# Side-chain swaps in an antibody Fv against a C-type lectin domain

The starting design is an antibody Fv directed at a C-type lectin domain-containing protein from Characoidei. All structures and binding outcomes here are computed, not measured.

Target: MVRVTEMSLLFVLFMASLASEVTEVDFSAVIEDTIQLDLSTFVKEQTDKKVTAAQPCLPACPFGWVKFDGRCFNYFSQAVDWATAEALCLNEGANLVSIHNRYEHQLVKAVIRAHDPIENPTWLGLNNCQKRDSWFWSDGTKYDYSKWNRGEPNHSNNECCVHVNWGDQKDWNDVLCNHAYPFVCVKRPA

Starting design: VH: QVQLQQWGAGLLKPSETLSLTCAVYGGSLKFAYWSWIRQPPGKGLEWIGEIDQSGDPIYNPSLKSRVTISVDTSKNQFSLKLSSVTAADTAVYYCARVDSSGRQGRSNNWGQGTLVTVSS VL: DVVMTQSPLSLPVTPGEPASISCRSSQSLTYGKSKTYLDWYLQKPGQSPQLLIYLNTKRASGVPDRFSGSGSGTDFTLKISRVEAEDVGVYYCMQFFSYPITFGQGTKVEIK

Predicted structure:
């Protein structure tokens, strides 16, 4: 059964597409509590459309980055360890992604699916390497949301870095920081 | 110390909706999974479903069309509804907290159980 | 669905002696080197189930060290090194490697 929020989202996205020809799509105005829509296809389409823009505007996020709720998100396919992923995000003026609500979680998963339909393990900016029961986002934002797989984190002594897309649930898991995974960066617009 | 207390109607007629509530004391609904499990008299345990840390439900496919699990954060409670009951749904129903944290050991907390009987 | 098969289903024991309960899964519950998605529960007479062992080998809070879990892949064992009278009840293994979550049939442990 089609939910009311799905119809509203499609209408707003259509109107936004007509009004914005150069800038990235801002999803902040269309998020609802009941979003179960797969945004990965939509994100890919919006990214591709920016190449055909007719009139330049000063973008709030760089080309290829997805804007959501005042932040810019982008996926990087290079599989590297956690520390290298963070350094590569820093080269982009960003950090490994932090997630603070279900809508950001859904967006991050859609950004990944737009580049990796199989949803392989992908680094997040979360770790507890400093202290086992203290979770830190690398961008310094508060740990106020979680989407762990059932039974995770399992608190292995050496497993202190976090990725998304584990097991059948495709949610969060703690692992050794030396695994090579692709990653998502986040930053605020300039 | 987290404590779970559950309640609901214990006697139903066929085709009615089973409705149970579980209240959480001494802890928050955040950062844990909240499950419902049932046990027919003299039988083993069957997982019904649960709510994850984000409030998203996960249901046993065998019951999916009839089950709804929901959360009321203002009352620190979660609930089970099972529609169109039959005698096969007669069981003791348990709510449970699934805690994934803690270096000093993991604890799971279960409610006291509620026998629900569906008349034939 | 992952099928969990326990043996024996009934286990009469003498206090002070060891006991062993087997649990076999229809698919592997172990991923990588360290992640085994199996728990053990005890349901004492007239009580709710209580967690004994989590992640195959780790004892839950307050569980005596006479309880231990072992195994990997598809074959798992709960051992009680010296059975006490308070250990009577029905023991269940539970997998959470894959949804839906499933339990073994139970092993009833009782004093001879």

Numbering is sequential along each chain, not by an antibody scheme. Binder residues are marked VH or VL, and unmarked residues belong to the target.

The Fv sits mainly on the target loop from Tyr143 to Glu159. Arg150 forms a salt bridge with VH Glu50 and is surrounded by VH Tyr33, VH Val98, VL Phe96, VL Tyr99 and VL Ile101. On one side, VH Asp52 and VH Asp56 pair with Lys147. On the other, VL Lys35 reaches an acidic cluster of Glu152, Glu159 and Asp174.

Each candidate is built on and compared with the reference, the best design so far.

## VH Tyr33Phe and VH Ser100Tyr

VH Tyr33 packs against Asn149 and Arg150 and hydrogen-bonds to Gln169 and the backbone of Trp148 and Arg150. VH Ser100 bonds to the Glu152 backbone. Swapping both is expected to lower affinity.

VH Phe33 keeps only the Arg150 packing, while VH Tyr100 rests on Arg150 and Gly151. Lost hydrogen bonds or added bulk could be responsible; the pair cannot separate them.

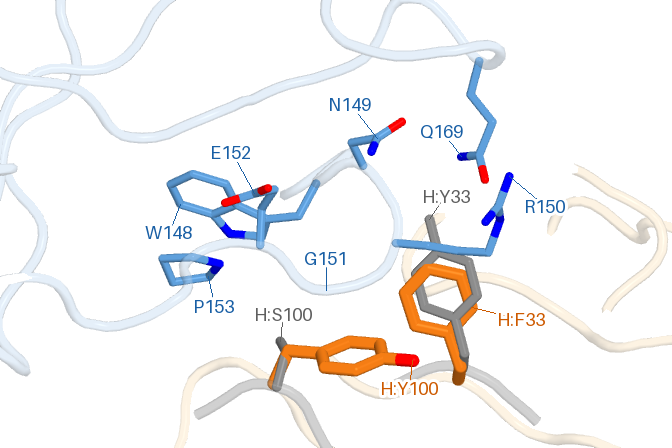
VH Tyr33Phe and VH Ser100Tyr near Trp148, Arg150 and Gln169, with old side chains gray, new ones orange and target residues blue. Dashes in these pictures mark polar contacts in a single prediction; the description keeps to bonds found in a majority of the models.

## VH Ser100Tyr and VH Ser101Gln

VH Ser100 bonds to the Glu152 backbone, and VH Ser101 has no lasting contact. The pair is predicted to be neutral for binding, so the reference stays.

VH Tyr100 lies against Gly151, while VH Gln101 touches Pro153 and bonds through its backbone to His155. These contacts may only offset the lost bond.

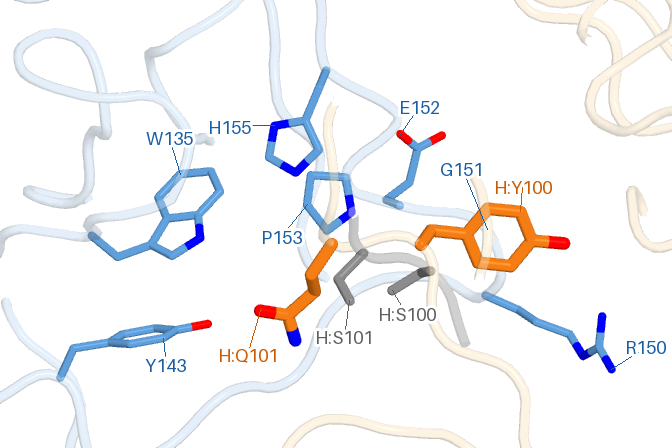
VH Ser100Tyr and VH Ser101Gln near Gly151, Pro153 and His155.

## VL Tyr31Arg and VL Ser34Thr

In CDR-L1, VL Tyr31 packs against Trp166 and VL Ser34 grazes Glu159. The swaps presumably make the binder superior to the reference, and both are carried forward.

VL Arg31 spans Trp166 and Gly167, while VL Thr34 remains peripheral. Arginine can lie along an aromatic ring and may suit the nearby acidic residues, but neither swap is tested alone.

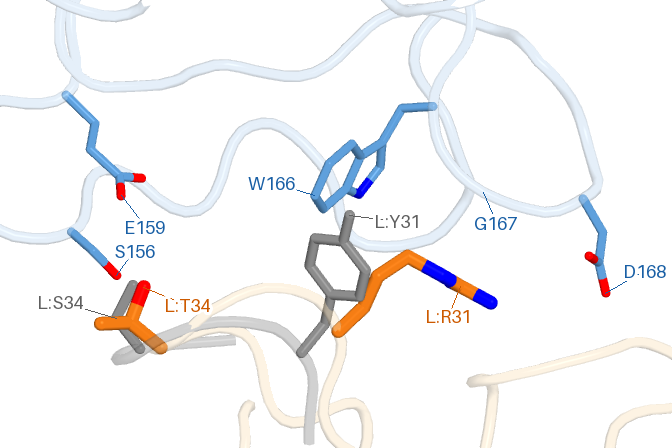
VL Tyr31Arg and VL Ser34Thr near Glu159, Trp166 and Gly167.

## VL Phe96Glu

VL Phe96, in CDR-L3, now touches Arg150 and Gly151. The prediction for glutamate: no real change in binding, and no new reference.

VL Glu96 forms a salt bridge with Arg150. That arginine already pairs with VH Glu50, so a second acid may barely repay the cost of shedding its water.

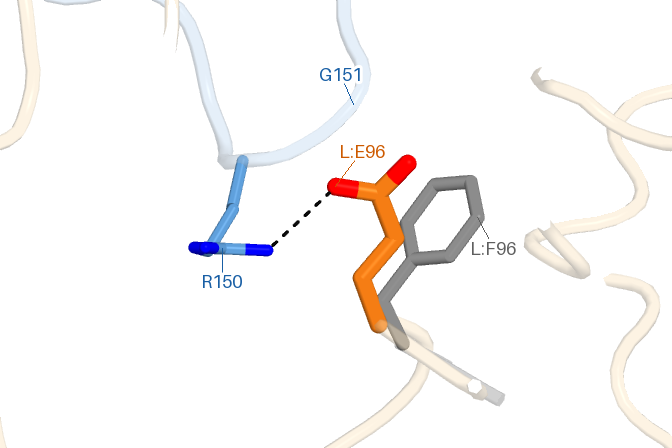
VL Phe96Glu beside Arg150 and Gly151.

## VH Asp52Glu and VH Arg106Ser

VH Asp52 packs and pairs with Lys147, close to the like-charged Asp171. VH Arg106 here touches Gly151 and bonds to the backbone of Gly151 and Pro153. The computed outcome is a strongly destabilized complex, and the candidate is dropped.

VH Glu52 keeps the salt bridge but not the packing, VH Ser106 loses its hold on the target, and VH Tyr33 loses several contacts. Serine is probably too short to replace arginine here, though either swap could contribute.

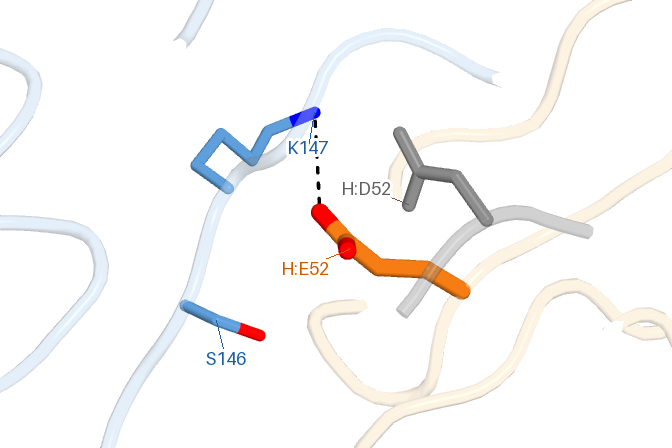
VH Asp52Glu beside Ser146 and Lys147.

## VL Phe96Ile

VL Phe96 again starts against Arg150 and Gly151. The isoleucine variant is predicted to be affinity-enhancing and becomes the reference.

VL Ile96 keeps the Arg150 packing, and the VH Ser100 backbone gains a bond to Ser146. A smaller nonpolar side chain may let the loops settle without the cost of burying a charge, as glutamate would.

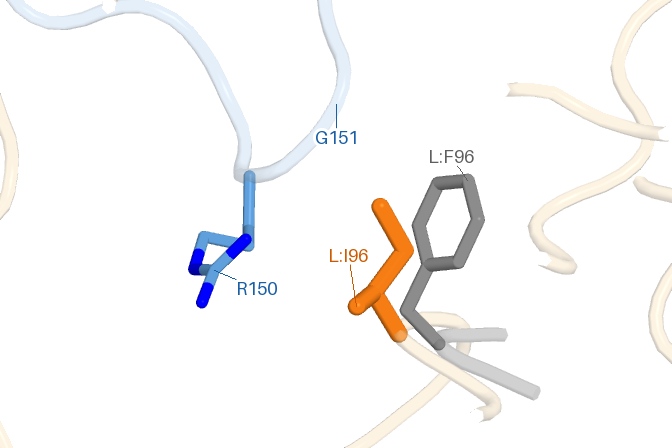
VL Phe96Ile beside Arg150 and Gly151.

## VH Ser100Tyr

VH Ser100, in CDR-H3, now bonds through its backbone to Ser146. Tyrosine alone is expected to lower affinity, so serine stays.

VH Tyr100 bonds to Arg150 and packs along Arg150, Gly151 and Glu152, but the Ser146 bond and two bonds from VH Tyr33 disappear. The ring probably disturbs the fit of this reference more than its contacts repay.

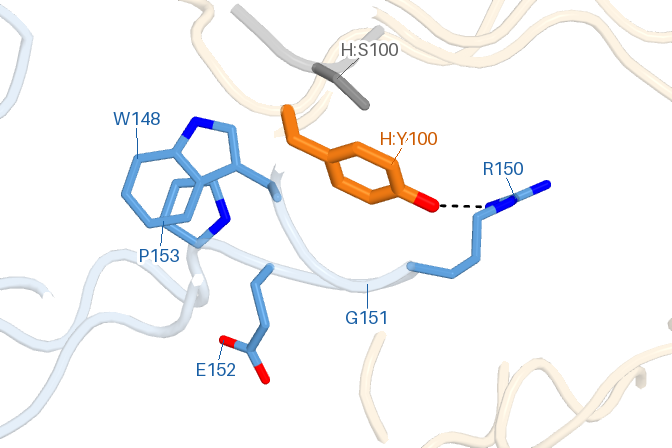
VH Ser100Tyr beside Arg150, Gly151 and Glu152.

## VH Ser100Tyr and VL Ile101Leu

VH Ser100 holds Ser146, and VL Ile101 only brushes Arg150. The combination is predicted to be unfavorable for binding and is set aside.

VH Tyr100 keeps the Ser146 bond and meets Trp148, Arg150 and Gly151, while VL Leu101 stays marginal. VH Tyr33 and VH Val98 each lose an Arg150 contact, suggesting crowding.

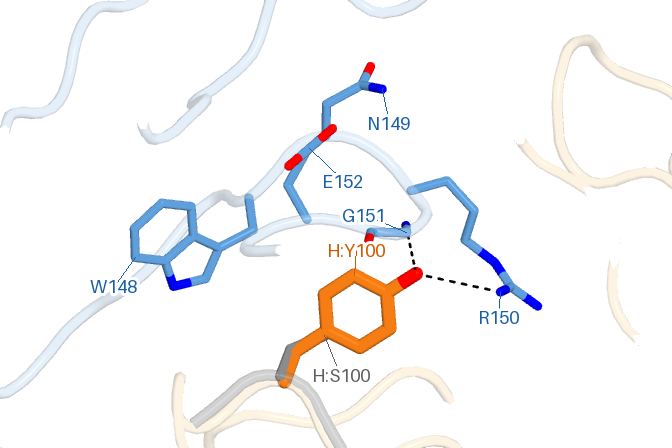
VH Ser100Tyr beside Trp148, Arg150 and Gly151.

## VH Ser100Tyr and VH Ser101Gln, revisited

In this reference, the backbones of VH Ser100 and VH Ser101 bond to Ser146 and Tyr143, respectively. The pair presumably makes the binder inferior to the reference.

VH Tyr100 covers Arg150 through Glu152 and VH Gln101 meets Tyr143 and Pro153, but VH Tyr33 and VH Val98 lose contacts. The same pair was neutral earlier, perhaps because the serines then lacked these backbone bonds.

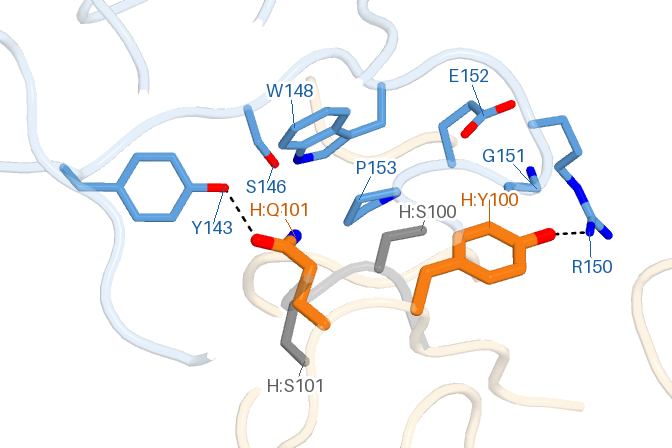
VH Ser100Tyr and VH Ser101Gln near Tyr143, Ser146 and Arg150, with the old binder laid onto the new pose.

## VH Ser54Ala and VL Ile101Leu

VH Ser54 bonds to Tyr145, touches Lys147 and reaches Arg102 through its backbone. VL Ile101 skims Arg150. The prediction: a worse binder, which is not kept.

VH Ala54 packs against Tyr145 and Lys147 with neither hydrogen bond, and VL Leu101 adds little. The missing hydroxyl is a plausible cause, although it is not isolated.

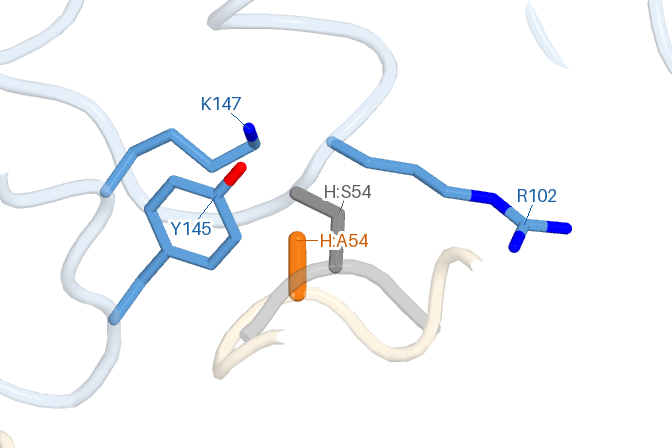
VH Ser54Ala beside Arg102, Tyr145 and Lys147.

## VH Ser100Tyr and VL Lys58Arg

VH Ser100 bonds to Ser146, and VL Lys58 to the Asn154 backbone. In the model, swapping both destabilizes the complex, and the reference stands.

VL Arg58 keeps its bond and adds one to Ser156. VH Tyr100 trades Ser146 for Gly151 and His155. The tyrosine, unfavorable alone, may account for the decline.

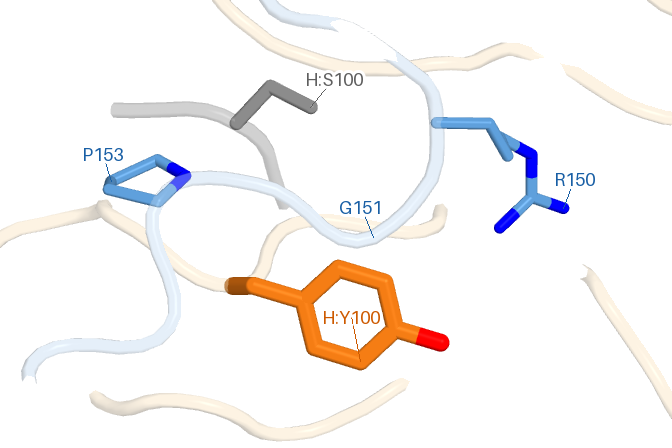
VH Ser100Tyr near Arg150, Gly151 and Pro153, with the old binder laid onto the new pose.

## VH Ser101Gln

VH Ser101 bonds through its backbone to Tyr143. The glutamine variant is computed to be affinity-lowering and is discarded.

That bond survives, but the longer side chain adds no contact, and VH Ser54 and VH Arg106 lose bonds to Arg102 and Gly151. The extra length may shift the fit slightly.

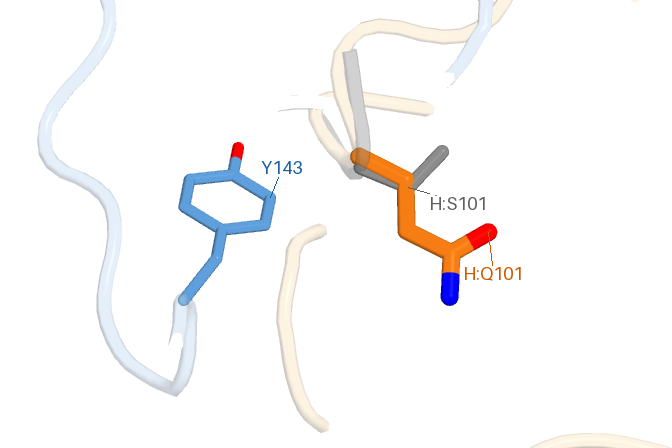
VH Ser101Gln beside Tyr143.

## VH Tyr33Phe

VH Tyr33 packs against Arg150 and bonds to Gln169 and the backbone of Trp148 and Arg150. Removing its hydroxyl is expected to leave affinity intact, so the reference is unchanged.

VH Phe33 retains only the packing. The ring thus seems to matter more than the hydrogen bonds, whose loss is unlikely by itself to explain the VH Tyr100 results.

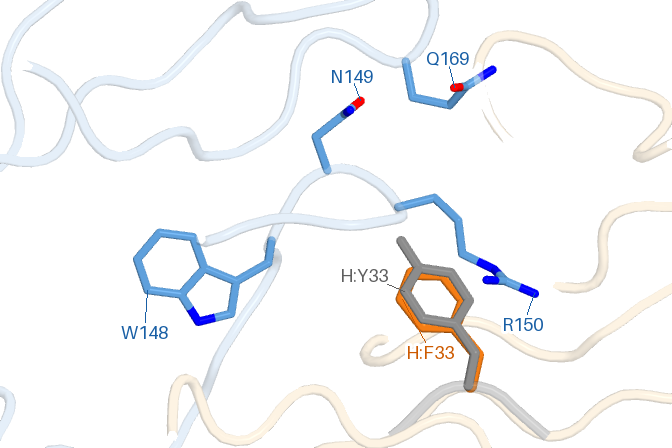
VH Tyr33Phe beside Trp148, Arg150 and Gln169.

## VH Val98Asp and VH Ser100Tyr

VH Val98 rests against Arg150, and VH Ser100 bonds to Ser146. The pair is predicted to be unfavorable for binding and is not adopted.

VH Asp98 gains a salt bridge with Arg150, but VH Arg106 now sits near that same positive charge. VH Tyr100 again leaves Ser146. The added acid apparently cannot make up for the tyrosine.

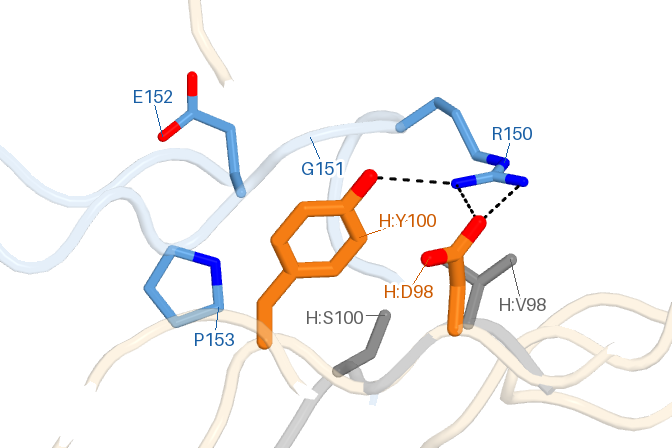
VH Val98Asp and VH Ser100Tyr near Arg150, Gly151 and Glu152, with the old binder laid onto the new pose.

## VH Arg103Pro and VL Lys58Arg

VH Arg103 packs against Asp133, and VL Lys58 bonds to the Asn154 backbone. These swaps presumably leave the binder inferior to the reference.

VH Pro103 still touches Asp133 and VL Arg58 again adds Ser156, but VH Ser100 loses Ser146. Proline may constrain CDR-H3 awkwardly, though the two effects are not separated.

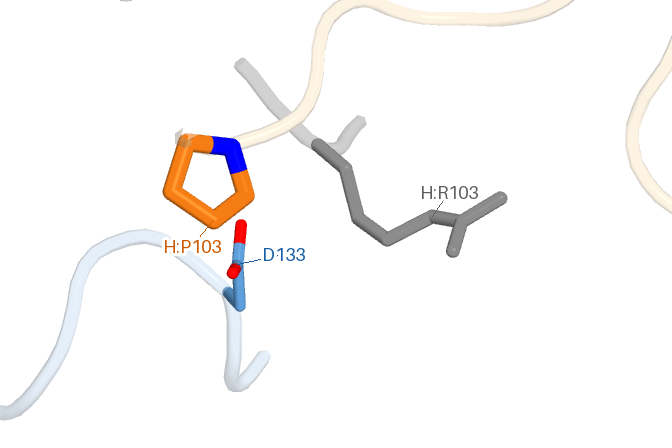
VH Arg103Pro beside Asp133, with the old binder laid onto the new pose.

## VL Gly32Tyr

VL Gly32 is only just in reach of Trp166. The prediction for tyrosine: essentially no change in binding, so glycine stays.

VL Tyr32 packs against Trp166, while VL Lys35 loses its packing with Asn173. The gain and loss may cancel.

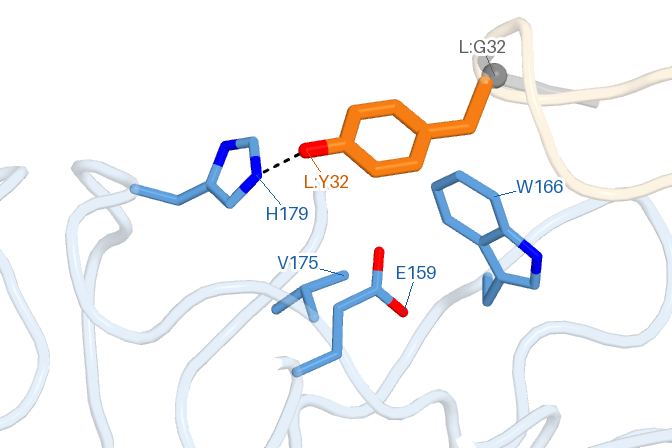
VL Gly32Tyr near Glu159, Trp166 and His179.

## VL Thr34Tyr

VL Thr34 lightly touches Asn154, Ser156 and Glu159. Tyrosine leaves the modelled complex about as stable as before and is not carried forward.

VL Tyr34 makes no lasting contact, suggesting that this edge position contributes little.

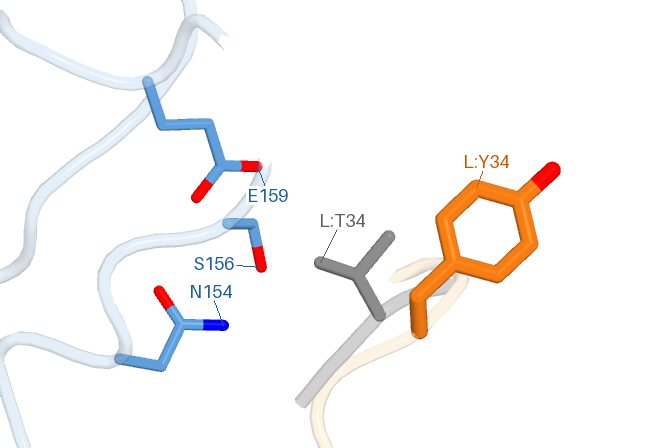
VL Thr34Tyr near Asn154, Ser156 and Glu159.

## What this target wants from a binder

The best design carries VL Tyr31Arg, VL Ser34Thr and VL Phe96Ile. It is predicted to bind far better than the start, with a confidently modelled interface.

Final design: VH: QVQLQQWGAGLLKPSETLSLTCAVYGGSLKFAYWSWIRQPPGKGLEWIGEIDQSGDPIYNPSLKSRVTISVDTSKNQFSLKLSSVTAADTAVYYCARVDSSGRQGRSNNWGQGTLVTVSS VL: DVVMTQSPLSLPVTPGEPASISCRSSQSLTRGKTKTYLDWYLQKPGQSPQLLIYLNTKRASGVPDRFSGSGSGTDFTLKISRVEAEDVGVYYCMQIFSYPITFGQGTKVEIK

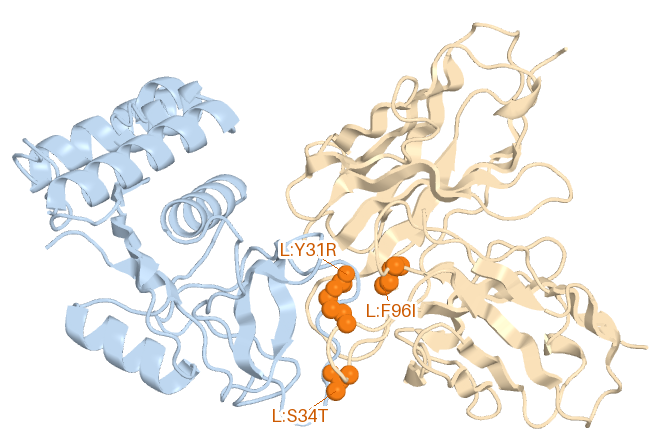
The final complex, with the target pale blue, the binder pale orange and side chains that differ from the start as orange spheres.

Around Arg150, the predictions favor the existing acid at VH Glu50, an aromatic ring at VH 33 and a compact nonpolar residue at VL 96. Against Trp166 they favor VL Arg31, tested together with VL Thr34.

Complementary charges hold the flanks: VH Asp52 with Lys147, VH Asp56 with Arg102, and VL Lys35 with the acidic cluster. Like VH Glu50, VH Asp56 and VL Lys35 are never swapped, so their importance is inferred from contacts.

The predictions also favor small serines at VH 100 and VH 101 and, on evidence from paired swaps only, keeping VH Ser54, VH Arg103 and VH Arg106. They disfavor bulk at VH 100 or VH 101 in the final design and, most strongly, VH Asp52Glu combined with VH Arg106Ser. Extra acids beside Arg150 and tyrosines at VL 32 or VL 34 bring no predicted gain.